Study Problems: An Antibody Fv Against a DUF1934 Domain-Containing Protein

The target is a DUF1934 domain-containing protein from an unclassified Ligilactobacillus; the binder is an antibody Fv.

Target sequence: MAERGIPVNIHIETRHWQDGERDDLTQDVTGHYVQMGDTLYLRYDEQLDNQPPAVVTMRIKADGTVRLSRNHEELQMKLFFAANQRVEATYRTPYGLIPIDTETTNLNVAVNRTPLMGTVAIDYRLYTDGQPLGKYQIRLHFNA
Starting design: VH: QVQLVQSGAEVKKPGASVKVSCKASGYIGVFDSINWVRQAPGQGLEWMGLIYPRLRFTNYAQKLQGRVTMTTDTSTSTAYMELRSLRSDDTAVYYCARSDDYGTRDYWGQGTLVTVSS VL: DIQMTQSPSSLSASVGDRVTITCKASQNITKLLGWYQQKPGKAPKRLIYSTSYLDSGVPSRFSGSGSGTEFTLTISNLQPEDFATYYCQQVHGGSVTFGQGTKLEIK

Predicted complex (target, then binder):
């Protein structure tokens, strides 16, 4: 097996807006940090009421791009964030693969190795066939 | 709270089409789905297909490919199921059912009786 | 398509009994297996999702289990309101299939 990485405490806030409605989610979990070459991996379980947890992997590359994978049972969301770019993402369901696009409007990552800590801030929009689906924010902080 | 209200009963002749509506009283989320399920008299439940209204994605039961179309009007939160080239064995109660992204919520319409008689 | 076979097709039981209903898939499926209750003239109501998770408001006397090709619904301490028809539903690979139903009648 690959190395499990360094245990970290993670604080995550997510927000989304649709048609004037706003939903917020805040979680404090433990996860693992792994550095592989110039790519940093952050993996944690998102706890959900009355369900298995979702497994989230965030990959942060040296070029500043971020990939987010969220797996929950047979649902898989794969998002790609690159500053001020619209890029194809995927939403896998038991019924099929649904293409969606992400548009990143804010992307900031800061990581210190000593002491091990960091922040990730992502603002983005989702689209299908050019139609807007909503606005989203991720605010993540971690420390060893 | 979410409720699903379906259109009224219909009587059709073989070869005709029927379009059943399903109006949601609440907000439809981006990742919510609407399923259509039918039940012939004295029989079990049969899945017909689904639509993700906001994602514009459909998946139809193989048996019904080519005869069924599922659409939505997001401005009115209304889903439609159209079944064409009706046969007598399409006589059934037609249900719409809504699930959220995680599948933890399940809401059903009251059912729409469609009778196909020669 | 994946066939789901329920057994028994019907059963009679008394209030207070424990009953088990089985669904067997024609091939291995995932744990995306639900259980639905339907009373005459009413829409189905989901009781259990993802094999073993109770929907909100469903009494704890209902439980589900299984994996692979075989899944069960167990009703302990049967109550008068539990006499109904029960259906399993599976979701796998774009296929959604209900079992044929099990009618639970009062003895």
């Amino acid at each position: 097996m690959a190395e499990r990485g360094i245990p970290v405490n993670i604080h995550i806030e997510t927000r989304h807006w649709q048609d004037g409605e706003r939903d917020d989610l805040t979680q404090d979990v433990t996860g693992h940090y792994v550095q592989m070459g110039d790519t940093l991996y952050l993996r944690y379980d998102e706890q959900l009421d009355n369900q298995p947890p979702a497994v989230v992997t965030m990959r942060i590359k040296a070029d500043g791009t971020v990939r987010l994978s969220r797996n929950h049972e047979e649902l898989q969301m794969k998002l790609f964030f690159a500053a001020n770019q619209r890029v194809e993402a995927t939403y896998r369901t038991p019924y099929g693969l649904i293409p969606i696009d992400t548009e990143t409007t804010n992307l900031n990552v800061a990581v210190n190795r000593t002491p091990l800590m960091g922040t990730v801030a992502i603002d983005y929009r989702l689209y299908t066939d050019g139609q807007p689906l909503g606005k989203y924010q991720i605010r993540l902080h971690f420390n060893a | 709270q979410v409720q699903l209200v379906q259109s009224g009963a219909e009587v059709k002749k073989p070869g005709a089409s029927v379009k059943v509506s399903c109006k949601a009283s609440g907000y439809i989320g981006v990742f919510d789905s609407i399923n259509w399920v039918r039940q012939a008299p004295g029989q079990g439940l049969e899945w017909m297909g689904l639509i993700y209204p906001r994602l514009r994605f459909t998946n139809y039961a193989q048996k019904l490919q080519g005869r069924v179309t599922m659409t939505t009007d997001t401005s009115t939160s209304t889903a439609y199921m159209e079944l064409r080239s009706l046969r007598s064995d399409d006589t059934a109660v037609y249900y719409c059912a809504r699930s959220d992204d995680y599948g933890t919520r399940d809401y059903w319409g009251q059912g729409t009786l469609v009778t196909v008689s020669s | 398509d994946i066939q789901m076979t329920q057994s028994p097709s019907s059963l009679s039981a008394s209030v207070g009994d424990r009953v088990t209903i089985t669904c067997k898939a024609s091939q291995n499926i995932t744990k995306l297996l639900g259980w639905y209750q339907q009373k005459p003239g009413k829409a189905p109501k989901r009781l259990i999702y993802s094999t073993s998770y109770l929907d909100s408001g469903v009494p704890s006397r209902f439980s589900g289990s299984g994996s692979g090709t075989e899944f069960t619904l167990t009703i302990s301490n049967l109550q008068p309101e539990d006499f109904a028809t029960y259906y399993c539903q599976q979701v796998h690979g774009g296929s959604v299939t209900f079992g044929q139903g099990t009618k639970l009648e009062i003895k």

Every structure and every verdict on binding here is computed, not measured, so whether any of these designs really binds is unknown. The prefixes H: and L: mark the binder's heavy and light chains, numbered sequentially along each chain as shown; residues called "target" belong to the protein being bound. Each mutant is compared with the current lead, meaning the best design so far.

1. Problem: In the starting design, L:Gly93 sits in CDR-L3 and only grazes target Pro94. Say whether the replacement L:G93T raises predicted binding. Solution: It doesn't; the prediction is weaker binding, and the starting design stays the current lead. In the model, L:Thr93 forms a backbone-to-backbone hydrogen bond with target Pro94, so the listed contacts do not explain the loss. One possible reason is that threonine is bulkier and less flexible than glycine, which may strain a tight loop.

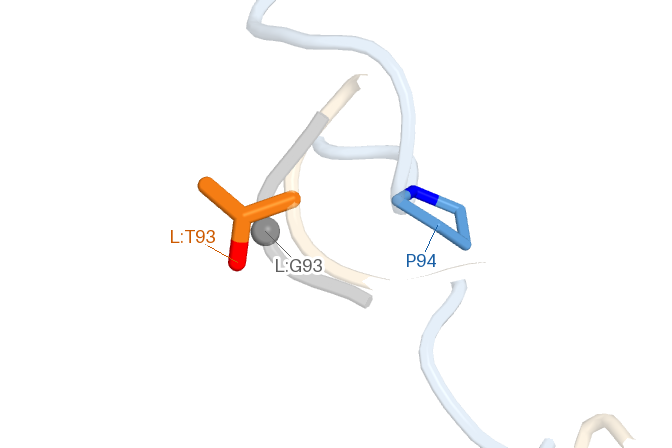
Close-up of L:G93T beside target Pro94, with the old side chain in gray, the new one in orange and the target residue in blue. In every panel, a dashed line is a polar contact in that particular model; some don't hold up in repeat predictions, and the text doesn't count them.

2. Problem: L:Leu32, in CDR-L1, rests against target Glu73, Glu74 and Pro94. What's the verdict on L:L32M? Solution: Favourable: predicted binding improves, and L:Met32 is carried forward in the new current lead. The methionine keeps its contact with both glutamates but gives up Pro94. Nearby, L:His92 now hydrogen-bonds to target Glu74 and lies against it, while L:Thr30 loses its contact with Glu74 and L:Val91 leaves Pro94 and Tyr95. The gain may come largely from L:His92, since a polar histidine suits an acidic neighbour better than a nonpolar side chain does.

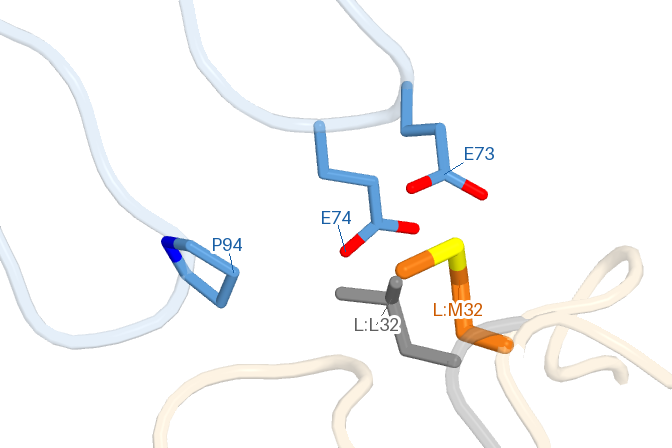
Close-up of L:L32M with target Glu73, Glu74 and Pro94.

3. Problem: H:Tyr102, in CDR-H3, has only loose contact with target Glu46, Gln51, Arg70 and His72. Does H:Y102D improve binding to the target? Solution: No, it is predicted to be roughly neutral, so the current lead keeps its tyrosine. H:Asp102 is left with faint contact to target Gln51 and His72. The likely reason is simple: the tyrosine was not held firmly by anything, so the mutant has little to lose by swapping a large aromatic ring for a small charged group.

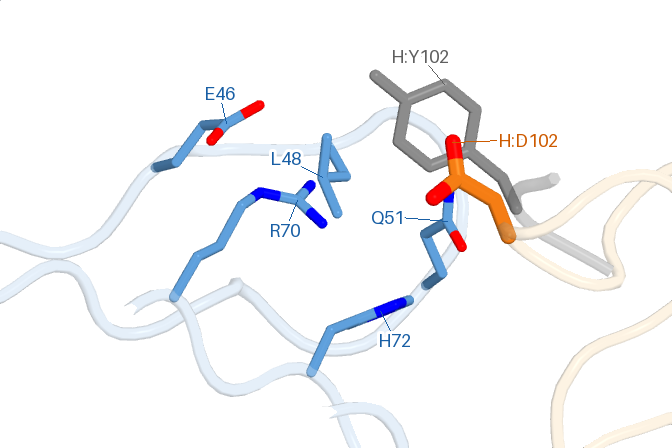
Close-up of H:Y102D with target Glu46, Leu48, Gln51, Arg70 and His72.

4. Problem: Four replacements arrive together: H:V30I in CDR-H1, H:L55K in CDR-H2, L:Y53I in CDR-L2 and L:H92Y in CDR-L3. In the current lead, H:Val30 lies against target Gln18 and Leu133. H:Leu55 covers Tyr91, Ile98 and Leu133, and its backbone hydrogen-bonds to Thr128. L:Tyr53 covers Asn50, Gln51 and Pro52, and L:His92 bonds to Glu74. Would this set tighten or loosen the grip on the target? Solution: Loosen it, by a wide margin in the prediction; the current lead stands. The modelled complex is too uncertain for new contacts to be read. A charged lysine is a poor match for the nonpolar surface under H:Leu55, which may contribute, but nothing here separates the four.

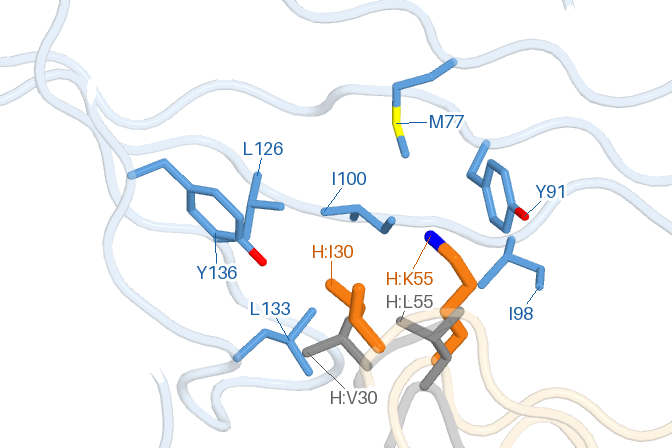
Close-up of H:L55K and H:V30I, laid onto the earlier design's pose, with target Met77, Tyr91, Ile98, Ile100, Leu126, Leu133 and Tyr136.

5. Problem: Another set of four: H:Y27K in CDR-H1, H:Y52F in CDR-H2, H:Y102I in CDR-H3 and L:Y53D in CDR-L2. H:Tyr27 hydrogen-bonds to target Gln18 and rests on it, H:Tyr52 lies against Tyr95 and Ile98, H:Tyr102 is only loosely placed, and L:Tyr53 covers Asn50, Gln51 and Pro52. Gain, loss or no change from the set? Solution: Loss, and a large one as predicted; the current lead is kept. Again the model offers no dependable placement, so the new side chains cannot be assigned contacts. Three of the four tyrosines were making firm contacts, and removing several at once plausibly costs more than the loop can absorb. Which replacement matters most remains open.

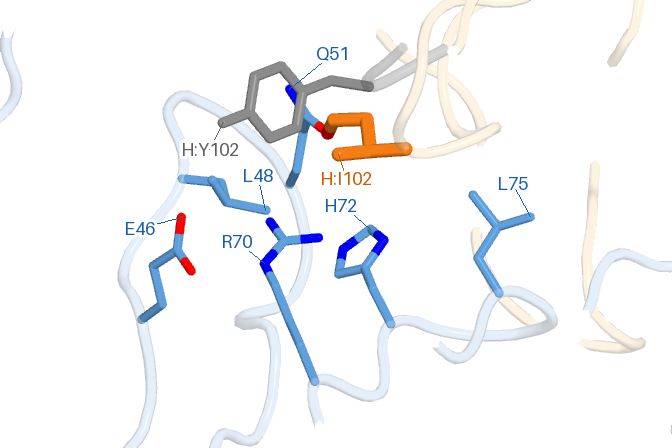
Close-up of H:Y102I with target Glu46, Leu48, Gln51, Arg70, His72 and Leu75.

6. Problem: L:Tyr49 is a framework residue beside CDR-L2. Its side chain hydrogen-bonds both to the backbone and to the side chain of target Asn50. How would L:Y49H change the binder's engagement with the target? Solution: It is predicted to strengthen engagement, and L:His49 joins L:Met32 in the new current lead. The histidine keeps only the bond to the Asn50 backbone. Elsewhere, the backbone of H:Tyr102 gains a hydrogen bond to target Gln51, and L:Ser50 now touches Pro52. Histidine is smaller than tyrosine yet still polar, so it may keep the essential bond while letting its neighbours settle closer.

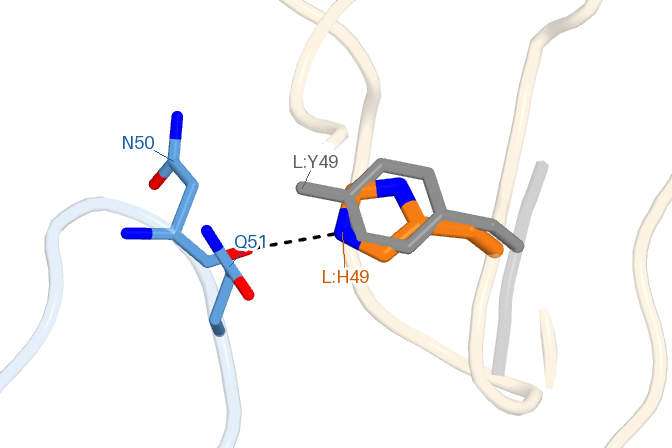
Close-up of L:Y49H with target Asn50 and Gln51.

7. Problem: H:Leu55, in CDR-H2, lies against target Tyr91, Ile98 and Leu133. Say whether H:L55F raises predicted binding. Solution: It doesn't; predicted binding is flat, and leucine stays in the current lead. The larger H:Phe55 keeps all three contacts and reaches Ile100 and Thr128 as well. The extra reach fits a bulky aromatic ring on a mostly nonpolar surface, but the contacts do not explain why it brings no predicted gain.

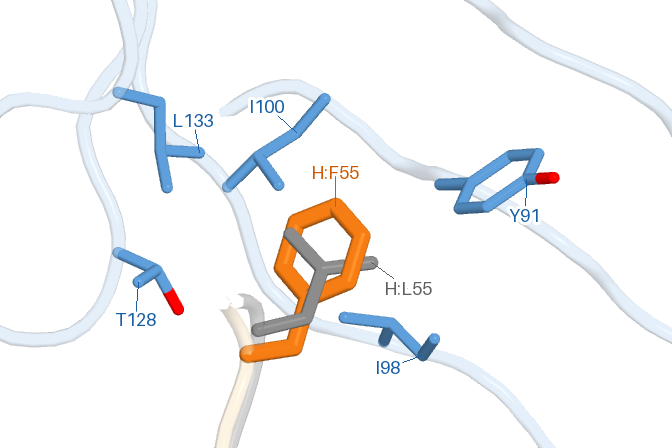
Close-up of H:L55F with target Tyr91, Ile98, Ile100, Thr128 and Leu133.

8. Problem: L:Lys31, in CDR-L1, has no lasting contact with the target. What's the verdict on L:K31N? Solution: Neutral. Binding is predicted to be unchanged, and the lysine stays. L:Asn31 does hydrogen-bond to target Glu73 and rest against it. Around it, L:Thr30 bonds to Glu74, H:Tyr52 meets Tyr95 and H:Arg54 meets Gln18. So why no gain? Perhaps because the replacement also removes a positive charge close to two acidic glutamates, which could offset the new contacts.

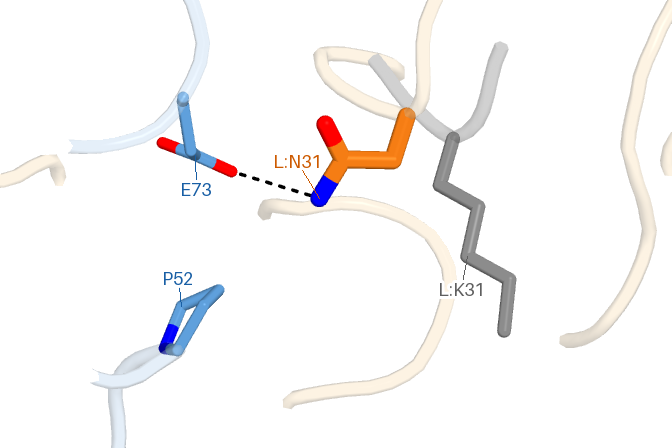
Close-up of L:K31N with target Pro52 and Glu73.

9. Problem: H:Val30, in CDR-H1, rests against target Leu133. Does H:V30H improve binding to the target? Solution: No, it makes predicted binding much worse, and the current lead keeps valine. On paper the mutant looks richer: the H:His30 side chain hydrogen-bonds to Gln18 and to the backbone of Leu133, and it touches both residues. H:Arg56 also reaches Gln131, though H:Tyr52 loses Ile98. More contacts do not mean a better design. A likely reason is that a larger, polar ring is a poor fit where a small nonpolar side chain had been.

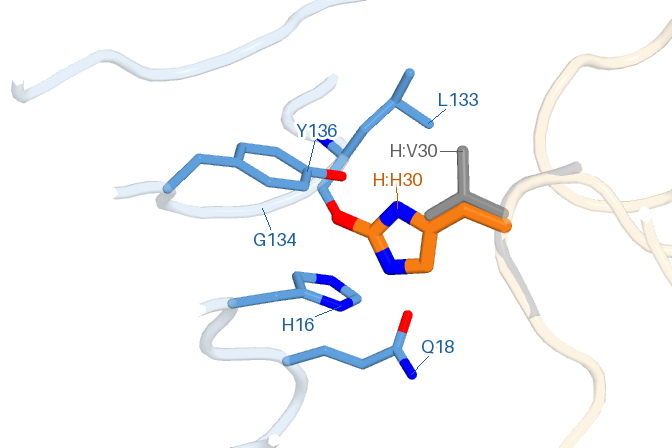
Close-up of H:V30H with target His16, Gln18, Leu133, Gly134 and Tyr136.

10. Problem: H:Phe31, also in CDR-H1, lies against target Met77 and Tyr91. Would H:F31L tighten or loosen the grip on the target? Solution: Loosen it, according to the prediction; phenylalanine stays in the current lead. H:Leu31 still meets Tyr91 but loses Met77, and H:Tyr52 loses Ile98. Leucine is nonpolar too, so the probable fault is size: it is smaller than phenylalanine and has no aromatic ring to fill the same space.

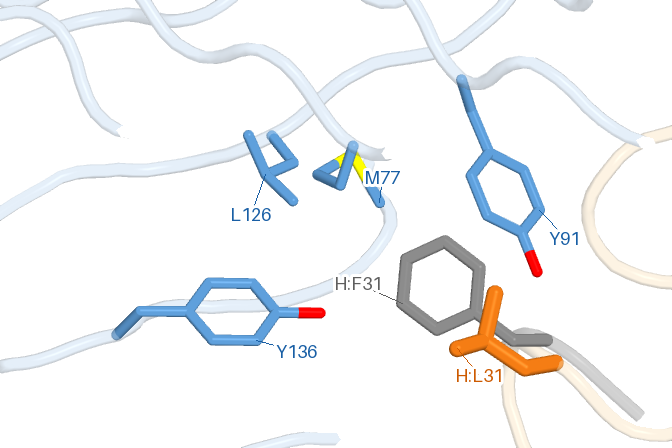
Close-up of H:F31L with target Met77, Tyr91, Leu126 and Tyr136.

11. Problem: The same H:Phe31 can instead keep its ring and gain a hydroxyl. Gain, loss or no change from H:F31Y? Solution: Loss, as predicted, and the current lead is unchanged. H:Tyr31 still meets target Met77 and Tyr91. The losses lie elsewhere: H:Tyr27 leaves Gln18, H:Tyr52 leaves Ile98, and the backbone of L:Gly93 drops its hydrogen bond to Glu74. The hydroxyl finds no listed hydrogen bond, so its added polarity is probably unwelcome at this nonpolar spot.

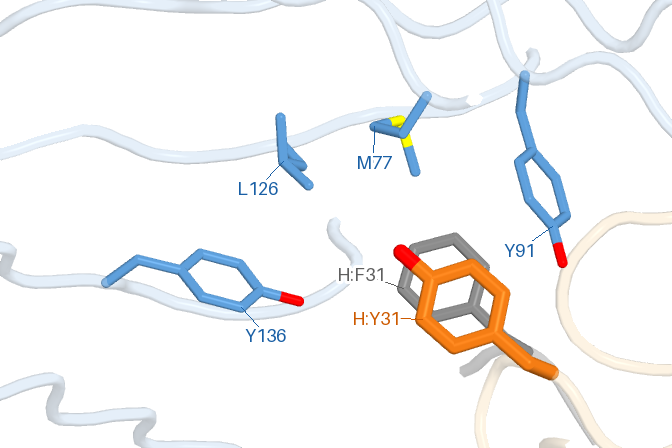
Close-up of H:F31Y with target Met77, Tyr91, Leu126 and Tyr136.

12. Problem: Four replacements come together: H:N59Q in CDR-H2, L:T30R in CDR-L1, L:Y53R in CDR-L2 and L:V96L in CDR-L3. The H:Asn59 side chain hydrogen-bonds to the backbone of target Tyr95 and rests on that residue, as does L:Val96. L:Thr30 only brushes Glu74, and L:Tyr53 covers Asn50, Gln51 and Pro52. How would the set change the binder's engagement with the target? Solution: It is predicted to weaken engagement severely, so the current lead stays. The model cannot place this mutant reliably, and no new contacts can be described. Arginine might seem attractive near acidic Glu74, but the set as a whole fails and the contacts cannot say why.

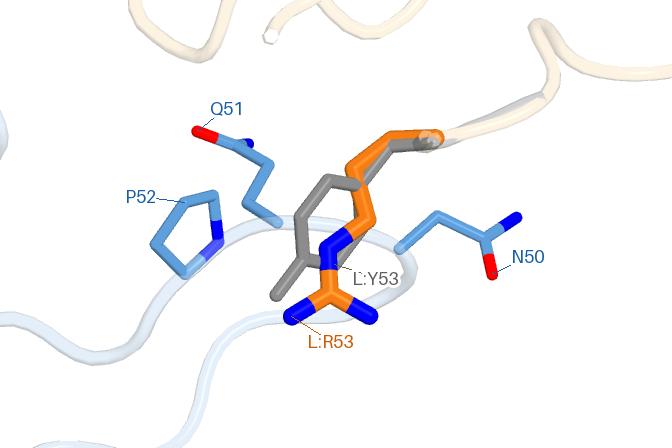
Close-up of L:Y53R, laid onto the earlier design's pose, with target Asn50, Gln51 and Pro52.

13. Problem: H:Asn59 can also be tested alone, with its bond to the Tyr95 backbone and its contact with that residue both at stake. Say whether H:N59G raises predicted binding. Solution: It doesn't; predicted binding is flat, and asparagine stays. H:Gly59 has no side chain with which to make that bond and merely skims Tyr95. H:Tyr52 also loses Ile98, while H:Arg54 gains contact with Gln18. That new contact may compensate in part; either way, the asparagine's bond appears dispensable in the prediction.

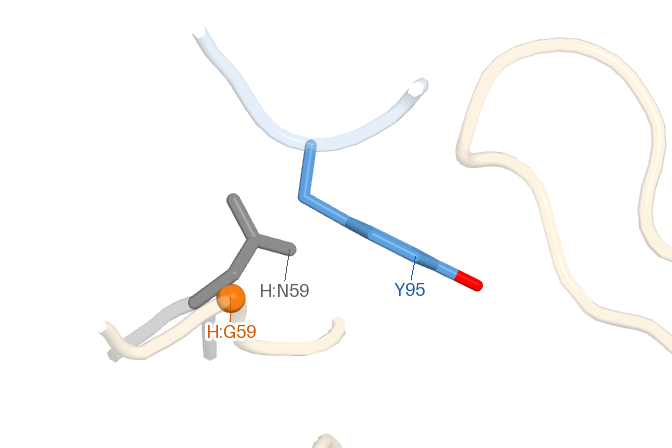
Close-up of H:N59G with target Tyr95.

14. Problem: Four heavy-chain replacements: H:I28F and H:F31L in CDR-H1, H:R54V and H:R56Y in CDR-H2. H:Ile28 lightly touches target Gln18, H:Phe31 covers Met77 and Tyr91, H:Arg54 forms a salt bridge with Asp19, and H:Arg56 lightly touches Gln131. What's the verdict on the set? Solution: Unfavourable, with far weaker predicted binding; the current lead holds. H:Phe28 still only grazes Gln18, H:Leu31 loses Met77, H:Val54 has slight contact with Leu133, and H:Tyr56 has none that lasts. H:Leu55 gains Thr128, but H:Tyr27 loses its bond to Gln18. H:F31L alone was already predicted to be harmful. Losing the positive charge opposite Asp19 probably adds to the damage, though no mutant isolates it.

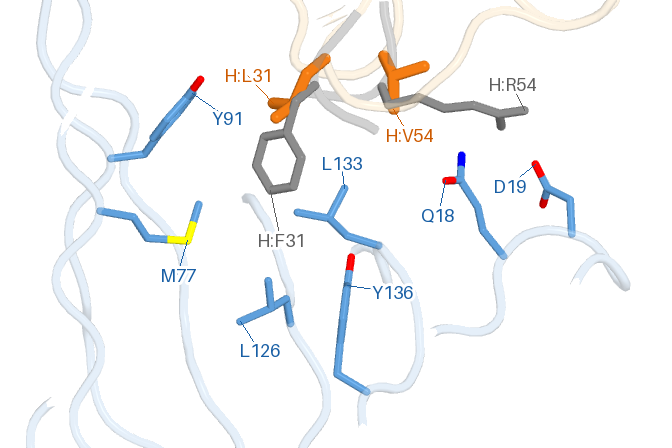
Close-up of H:F31L and H:R54V with target Gln18, Asp19, Met77, Tyr91, Leu126, Leu133 and Tyr136.

15. Problem: A mixed set: H:Y27Q and H:G29R in CDR-H1, H:G103A in CDR-H3 and L:S50Y in CDR-L2. H:Tyr27 hydrogen-bonds to target Gln18 and touches Gln18 and Glu21. H:Gly29 has no steady contact, H:Gly103 is faintly near Gln51, and L:Ser50 touches Pro52 and bonds to Glu73. Does the set improve binding to the target? Solution: No, it is predicted to be roughly neutral, and none of the four is carried forward. H:Gln27 bonds to Asp19 instead, H:Arg29 weakly approaches Gln18 and Asp23, and H:Ala103 stays faintly near Gln51. L:Tyr50 rests on Pro52 and Glu73 without the former bond. L:Thr30 gains a bond to Glu74 as the L:Gly93 backbone loses one. Gains and losses seem to balance.

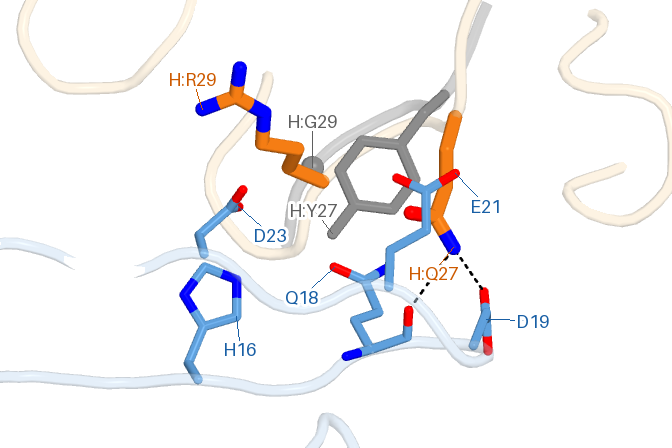
Close-up of H:Y27Q and H:G29R with target His16, Gln18, Asp19, Glu21 and Asp23.

16. Problem: L:Ser50, in CDR-L2, rests on target Pro52 and hydrogen-bonds to Glu73. Would L:S50D tighten or loosen the grip on the target? Solution: Loosen it, and by a lot in the prediction; serine stays in the current lead. L:Asp50 still touches Pro52, but the bond to Glu73 is gone and two negative charges now sit close together. Their repulsion is the probable reason.

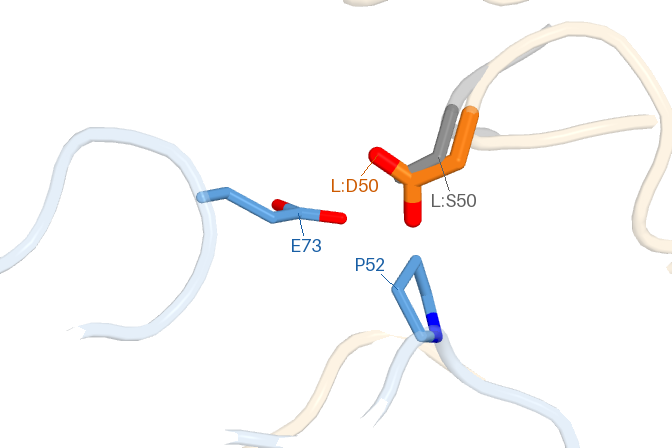
Close-up of L:S50D with target Pro52 and Glu73.

17. Problem: Four heavy-chain replacements: H:L55F in CDR-H2, with H:D101L, H:Y102D and H:R105F in CDR-H3. H:Leu55 covers target Tyr91, Ile98 and Leu133. H:Tyr102 rests on Leu48, and its backbone bonds to Gln51. H:Asp101 and H:Arg105 have no steady contact. Gain, loss or no change from the set? Solution: Gain, as predicted, and all four join the current lead. H:Phe55 meets Ile98, Ile100, Thr128 and Leu133, H:Leu101 now rests on Leu75, H:Asp102 is only faintly near Glu73, and H:Phe105 touches nothing steadily. H:Tyr27 shifts from Gln18 to Asp19, H:Tyr52 meets Tyr95, and H:Arg54 bonds to the Pro132 backbone. H:L55F and H:Y102D were each flat alone in earlier leads, so the nonpolar match of H:Leu101 with Leu75 may help, but that is not isolated.

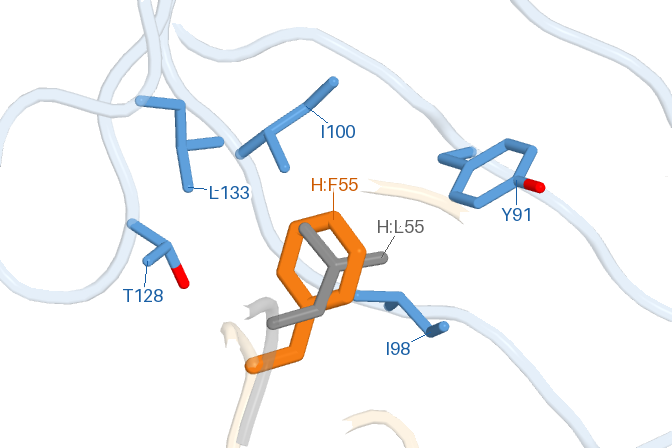
Close-up of H:L55F with target Tyr91, Ile98, Ile100, Thr128 and Leu133.

This last mutant is the overall best, and it is predicted to bind far better than the starting design. It carries L:L32M, L:Y49H, H:L55F, H:D101L, H:Y102D and H:R105F.

Final design: VH: QVQLVQSGAEVKKPGASVKVSCKASGYIGVFDSINWVRQAPGQGLEWMGLIYPRFRFTNYAQKLQGRVTMTTDTSTSTAYMELRSLRSDDTAVYYCARSDLDGTFDYWGQGTLVTVSS VL: DIQMTQSPSSLSASVGDRVTITCKASQNITKMLGWYQQKPGKAPKRLIHSTSYLDSGVPSRFSGSGSGTEFTLTISNLQPEDFATYYCQQVHGGSVTFGQGTKLEIK

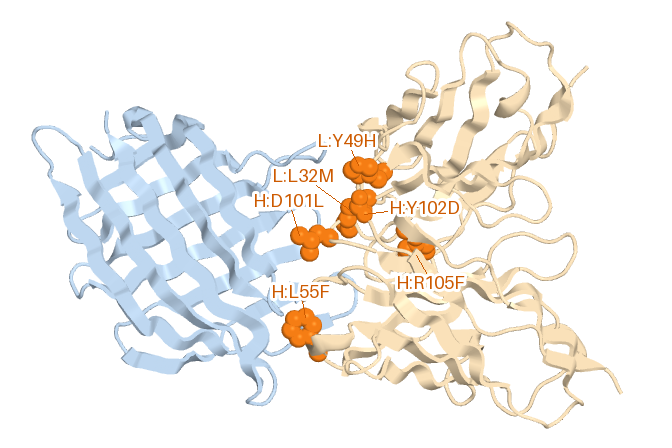
The whole final complex, with the target in pale blue, the binder in pale orange and the side chains that differ from the start shown as orange spheres.

What does this target want from a binder? The predictions favor a nonpolar heavy-chain surface over target Met77, Tyr91, Ile98, Ile100 and Leu133. Position H:31 wants phenylalanine: both the smaller leucine and the more polar tyrosine are predicted to be worse. H:30 suits a small nonpolar valine and not histidine. H:55 accepts leucine or phenylalanine, while lysine appears only in a failed set. H:Arg54 faces Asp19 and is best kept positive, though its loss was never tested alone. H:59 is forgiving, since glycine costs nothing in the prediction.

The light chain meets the acidic pair Glu73 and Glu74, together with Asn50 to Pro52. Here the predictions favor methionine at L:32, histidine at L:49, and an uncharged side chain at L:50, where aspartate is strongly disfavored. L:Tyr53 is worth keeping, with some doubt, because isoleucine, aspartate and arginine there were seen only within failed sets. L:93 is better as glycine than as threonine.

Above all, avoid negative charge beside the glutamates and polar or charged groups on the nonpolar patch, and do not judge a replacement by its number of contacts alone.